Side-chain replacements in a nanobody against an Emticicia DUF2383 protein

The target is a DUF2383 domain-containing protein from Emticicia, possibly a single domain of it: METEKIARELNYLIIHNLDAQEAYIEAAGSTASKDMRDAMLSEAEKRGSFARELQREVKALGEEVAEDVSLAAMWKNVMQGIRGWFRKPTDVRLVEECRQGDDETIVAYDTVLQLGEKFMPSSIYNIIIKQRKEIGLTYQALIKYHEQQLAH

The starting binder is this nanobody, numbered sequentially rather than by an antibody scheme: QVQLVESGGGLVQAGASLRLSCAASGSIDYTVRYIMGWYRQAPGKQRELVAAISSSGAKTNYADSVKGRFTISRDRAKNMVYLQMNSLKPEDTAVYYCNFYRNKKGKEYQSWGQGTQVTVSS

Predicted starting complex, target first:
Amino acid sequence: METEKIARELNYLIIHNLDAQEAYIEAAGSTASKDMRDAMLSEAEKRGSFARELQREVKALGEEVAEDVSLAAMWKNVMQGIRGWFRKPTDVRLVEECRQGDDETIVAYDTVLQLGEKFMPSSIYNIIIKQRKEIGLTYQALIKYHEQQLAH
Amino acid sequence: QVQLVESGGGLVQAGASLRLSCAASGSIDYTVRYIMGWYRQAPGKQRELVAAISSSGAKTNYADSVKGRFTISRDRAKNMVYLQMNSLKPEDTAVYYCNFYRNKKGKEYQSWGQGTQVTVSS
């Protein structure tokens, strides 16, 4: 029962990291900059590793693990009635999209951490704190990049 | 399994704003991604997707006709999805439906609300 509530929150964070991983992969595929592509792919791998770390904890609790089900296929089924114009995105736009997604991820982590240390084993709580810190570092880097580009 | 109730529709003048709400309840499976969205259907027309948002909120998309005017958002704690509709036009007149969609291991599931009427007069 308590493990079910813990697993629900962990699966929520798992989904955020898998969505972020997809977003960084999409951004890497869209940029013409090798340096940005490499940075985006590195971040995608980091988010995948965060998801896998949390998945191990859900398994250790004996609960059902959120798995990576293709979001692209689900979007295709939902989007078949929409024709969106695909503008050529600038690197500034790609970075801003990742920053906005990471803002949602940070809110998710902070919401889970606000449940407090008594909500979950301290080992799990510490994993979430460490991941949150790493995501925050990326978030600040995206903000600084965006601010540098807006000076023009 | 998932029940959706829309609210916030009404009659407004062109240029006005409305906020639609969709309350989700029932058995939401938090082990899978899901997509929530707003569709609309005007008399004599097919139902069309207006806006969609992924369960994490990281991914959104909009119909071209509403881009820049409508914003989809969510509140996980309340199991709510919202559609903020600004600068409304008479062509936005329709019944607006909330939709829940998920796919778990190839098994698709959808749920629809009853709809809420939005009427925009000139």

Every structure and every effect on binding described here is a computer prediction, not a measurement.

If the binder undergoes p.Thr31Lys in CDR1, its complex with the target is predicted to form about as readily. Threonine rests against target Glu64 and Ala66. Lysine keeps those contacts, adding a salt bridge to Glu64 and a backbone hydrogen bond with target Glu67. Binder Lys104 loses its own bridge to Glu64, however, so the candidate may simply trade one partner for another. Thr31 stays.

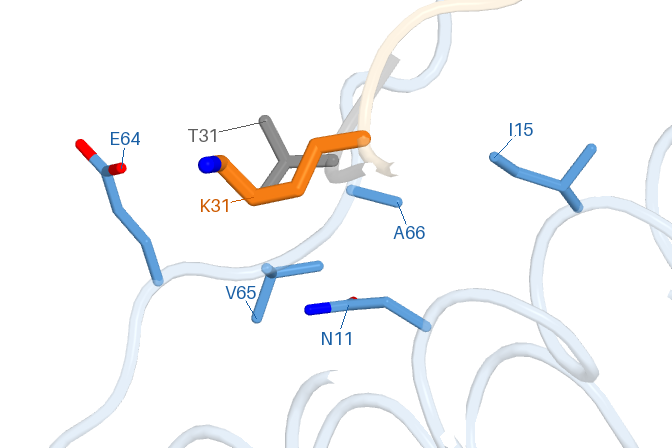
Binder p.Thr31Lys near target Glu64, Val65 and Ala66, with the old side chain in gray, the new one in orange and target residues in blue. The close-ups each come from a single predicted structure, whose polar contacts are dashed; the text goes by what most predictions agree on, which may be fewer bonds.

For this binder, p.Arg33Trp in CDR1 is predicted to hinder binding severely. Arginine forms salt bridges with target Asp19 and Glu22, hydrogen-bonds to the backbone of Val69, and lies against Leu71 and Met74. With tryptophan, the complex cannot be modelled reliably. A rigid, uncharged ring is presumably a poor substitute between these acids, and the candidate is dropped.

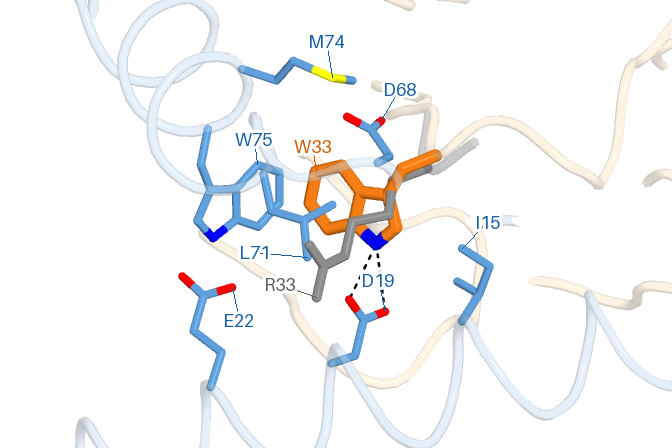
Binder p.Arg33Trp with target Asp19, Glu22, Leu71 and Met74.

Upon p.Arg33Glu, the complex is expected to form far less readily. Again there is no trustworthy structure to inspect, but a negative charge where arginine meets target Asp19 and Glu22 would likely turn attraction into repulsion. Arg33 is retained.

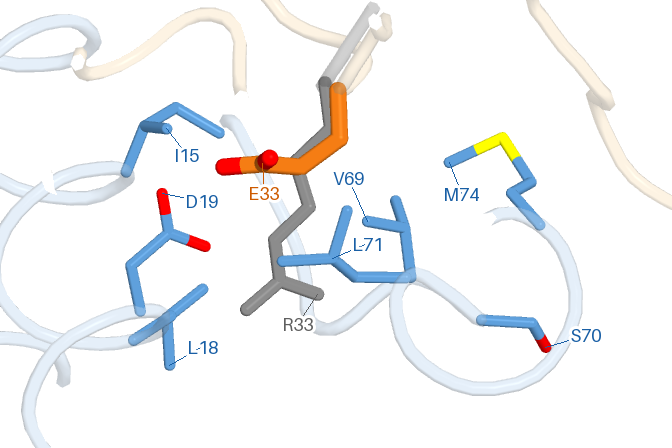
Binder p.Arg33Glu with target Asp19, Val69 and Leu71.

Predicted binding, given p.Ala52Val in CDR2, stays roughly level. Alanine touches target Trp75, and valine reaches Val78 as well. This greasy patch seems to accept the extra carbon, but other contacts lapse, including the salt bridge from binder Arg74 to target Glu104. The replacement is not kept.

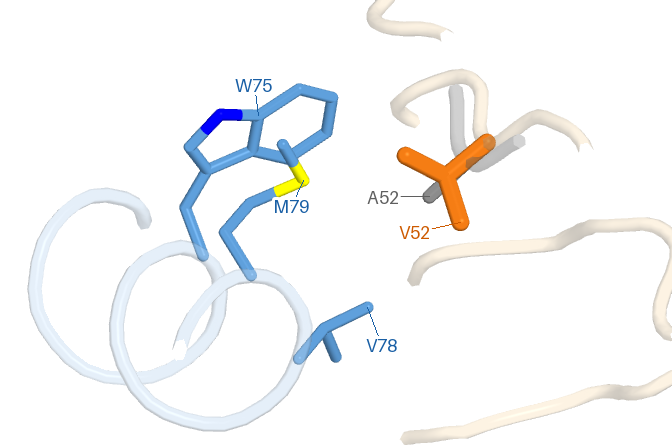
Binder p.Ala52Val beside target Trp75, Val78 and Met79.

When p.Ser56Pro is applied in CDR2, contact with the target should weaken, according to the prediction. Serine sits against target His16 and hydrogen-bonds to Asp19. Proline still touches His16 but has no hydroxyl for that bond. The binder also shifts, and its Arg33 loses the bridge to target Glu22, suggesting that serine helps seat the neighboring loop. Ser56 stays.

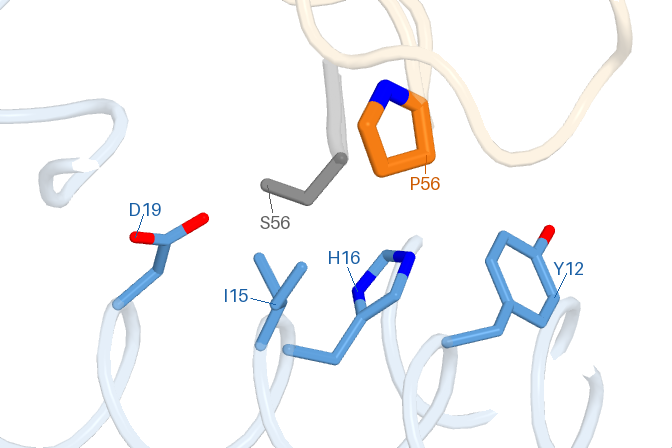
Binder p.Ser56Pro near target His16 and Asp19.

If the binder instead undergoes p.Ser56His, the modelled complex forms far less readily. Histidine spreads over target Tyr12, Ile15 and His16, covering more surface than serine. Yet the hydrogen bond to Asp19 disappears, as does the bridge from binder Arg33 to target Glu22. Broader contact apparently cannot replace a well-placed hydroxyl, and this candidate is also set aside.

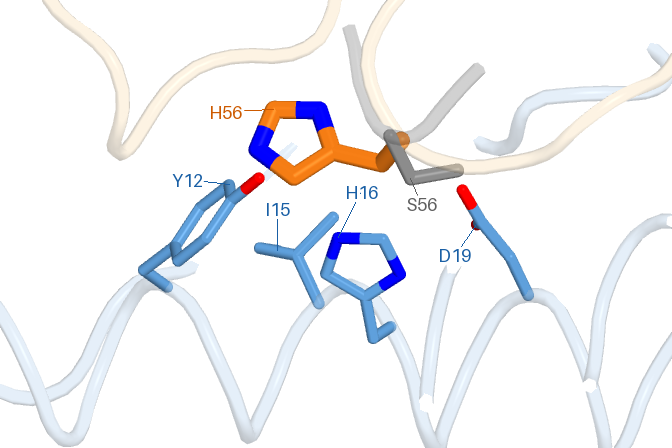
Binder p.Ser56His among target Tyr12, Ile15, His16 and Asp19.

For this binder, p.Thr60Arg in CDR2 is predicted to be about binding-neutral. Threonine only grazes target Trp75, whereas the longer arginine forms a salt bridge with target Glu104. Meanwhile binder Arg33 lets go of target Glu22, which may cancel the gain. The starting sequence remains the best design so far.

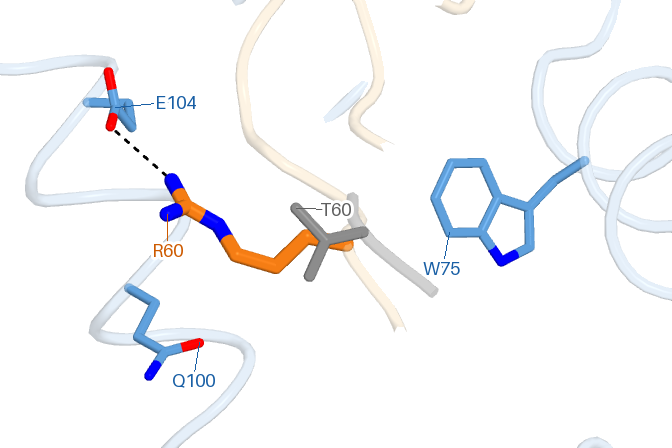
Binder p.Thr60Arg with target Trp75, Gln100 and Glu104.

Upon p.Ala58Val in CDR2, the complex is predicted to form more readily. Alanine hardly reaches target Asp19, while valine settles against both Asp19 and Gly101. Glycine has no side chain and can leave a hollow on a helix, which valine's branches plausibly fill. Although binder Lys104 loses its bridge to target Glu64, this candidate becomes the best design so far.

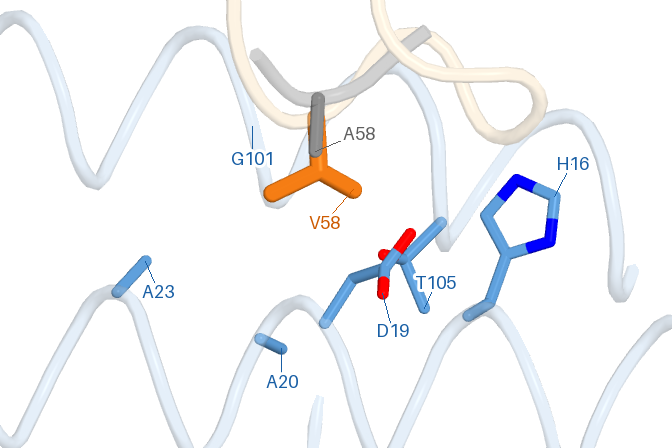
Binder p.Ala58Val near target His16, Asp19, Ala20 and Gly101.

Computed binding of that design, given p.Tyr101Gln in CDR3, rises. Tyrosine lies against target Met74 and Val78 and hydrogen-bonds to Asn77. Glutamine only brushes Met74 and Val78 and gives up the hydrogen bond, so the local contacts do not explain the gain. Elsewhere, binder Lys59 acquires a salt bridge with target Glu22, perhaps because removing the ring lets the binder settle differently. Gln101 joins Val58 in the best design so far.

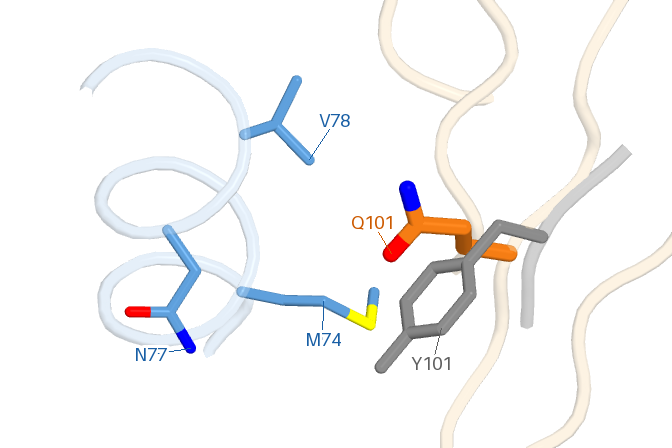
Binder p.Tyr101Gln beside target Met74, Asn77 and Val78.

When p.Arg33Val is applied, predicted contact with the target weakens sharply. In the best design so far, arginine runs along target Ile15, Leu18 and Leu71 while bonding to Asp19, Glu22 and the Val69 backbone. Valine keeps only the nonpolar contacts with Ile15 and Leu71, and binder Thr31 loses a backbone hydrogen bond to target Glu67. Being short and uncharged, valine seems able to do only part of the job. Arg33 stays.

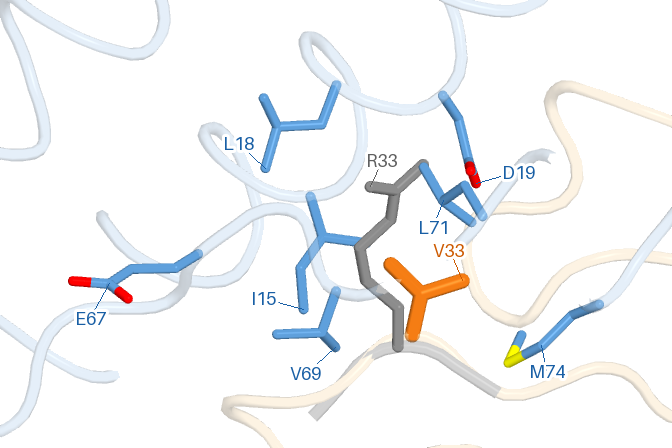
Binder p.Arg33Val with target Ile15, Leu18, Asp19 and Leu71.

If the binder undergoes p.Gly57Glu in CDR2, the complex is expected to form far less readily. Glycine makes only a glancing contact with target Glu104. Glutamate presses against it, bringing like charges together, and binder Lys59 loses its bridge to target Glu22. Repulsion is the likely cause, though losing glycine's backbone flexibility could contribute. The replacement is discarded.

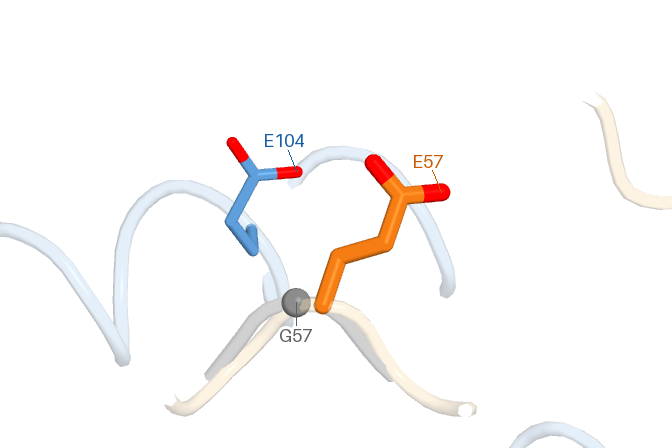
Binder p.Gly57Glu next to target Glu104.

For this binder, p.Arg33Met is computed to hinder binding greatly. Methionine is long and flexible like arginine, and it touches target Ile15, Asp19, Val69 and Leu71. It offers neither the salt bridges nor the hydrogen bond to the Val69 backbone. Together with tryptophan, glutamate and valine, this suggests that the site needs arginine's positive, hydrogen-bonding tip as well as its reach. Arg33 is kept.

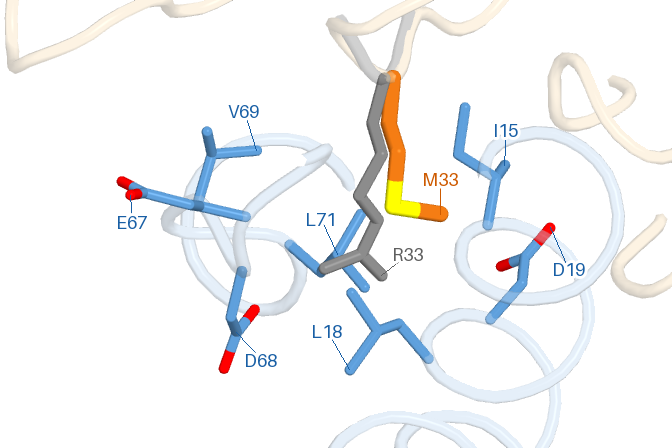
Binder p.Arg33Met among target Ile15, Asp19, Val69 and Leu71.

Upon p.Ser56Asn, the complex is predicted to form far less readily. Serine here nestles against target Ile15 and His16, with a backbone hydrogen bond to His16 alongside its bond to Asp19. Asparagine yields no dependable model of the complex. Since proline and histidine also fare worse, the site probably calls for serine's particular size and geometry, and polarity alone is not enough. Ser56 remains.

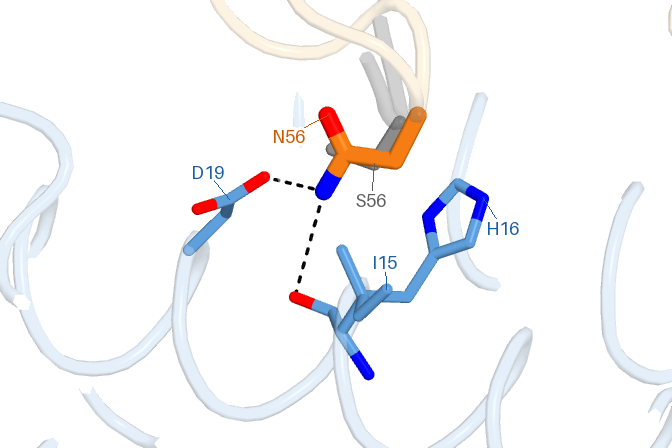
Binder p.Ser56Asn near target Ile15, His16 and Asp19.

Predicted binding, given p.Lys59Arg in CDR2, rises. Lysine touches target Asp19 and Trp75 and bridges to Glu22 and Glu26. Arginine keeps Trp75 and Glu26, gives up Asp19 and Glu22, and gains Ala23, while binder Asn103 comes to rest on target Val69. The charge is unchanged, so the benefit may come from how arginine's broad, flat tip fits this surface. With Arg59 added, this is the best design so far.

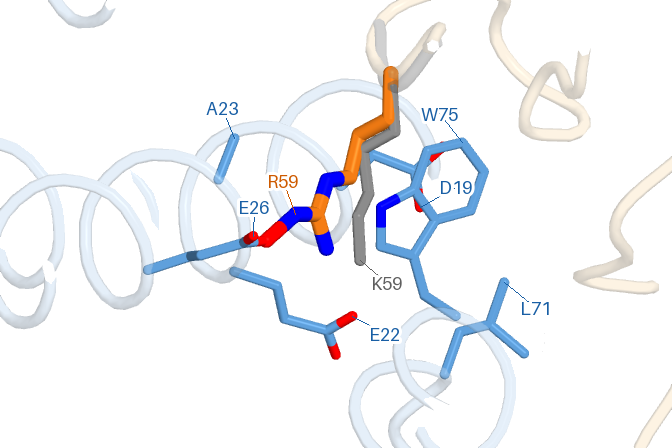
Binder p.Lys59Arg with target Glu22, Ala23, Glu26 and Trp75.

When p.Asn103Ser is applied in CDR3, predicted contact with the target persists essentially unchanged. Asparagine leans on target Val69, whereas the shorter serine only skims Val69 and Met74. Binder Ile35 also loses touch with target Val78. These contacts appear to matter little here, and Asn103 stays.

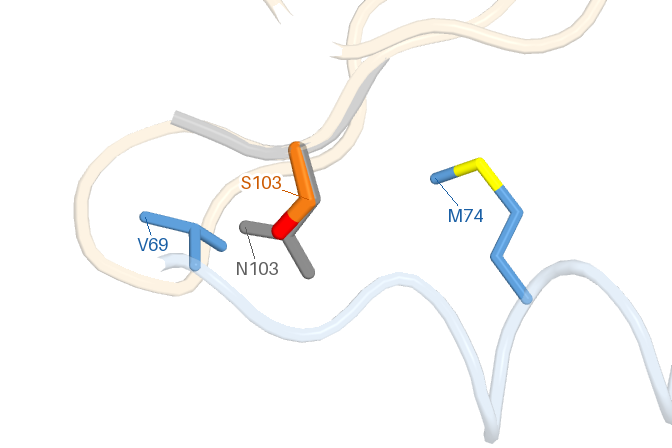
Binder p.Asn103Ser near target Val69 and Met74.

The best design overall carries p.Ala58Val, p.Tyr101Gln and p.Lys59Arg. It is predicted to bind far better than the starting nanobody, and its interface is modelled with confidence.

Its sequence is: QVQLVESGGGLVQAGASLRLSCAASGSIDYTVRYIMGWYRQAPGKQRELVAAISSSGVRTNYADSVKGRFTISRDRAKNMVYLQMNSLKPEDTAVYYCNFQRNKKGKEYQSWGQGTQVTVSS

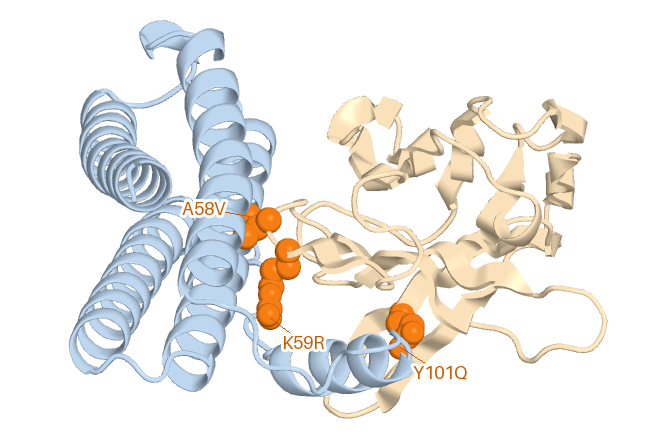
The whole final complex, with the target in pale blue, the binder in pale orange and the side chains that differ from the start as orange spheres.

The predictions favor a binder built around the target's acidic stretch of Asp19, Glu22 and Glu26. Binder position 33 needs arginine's combination of a long stem against target Ile15, Leu18 and Leu71 and a positive tip that meets Asp19, Glu22 and the Val69 backbone. Position 56 favors a small serine that hydrogen-bonds to target Asp19. Position 58 prefers valine to alanine beside target His16, Ala20 and Gly101, and position 59 prefers arginine to lysine against target Trp75 and Glu26.

Binder Ile35, Leu49 and Ala52 cover the target's nonpolar patch of Met74, Trp75, Val78 and Ile82, although only position 52 is tested. Beside that patch, glutamine is favored over tyrosine at binder position 101, for reasons that remain uncertain.

The predictions argue against replacing binder Arg33 with a neutral or acidic residue, putting proline or a bulkier side chain at position 56, or placing an acid at position 57 next to target Glu104. New salt bridges from positions 31 and 60 bring no clear predicted gain, and each comes with the loss of an existing one, so an added contact is best judged along with what happens across the rest of the interface.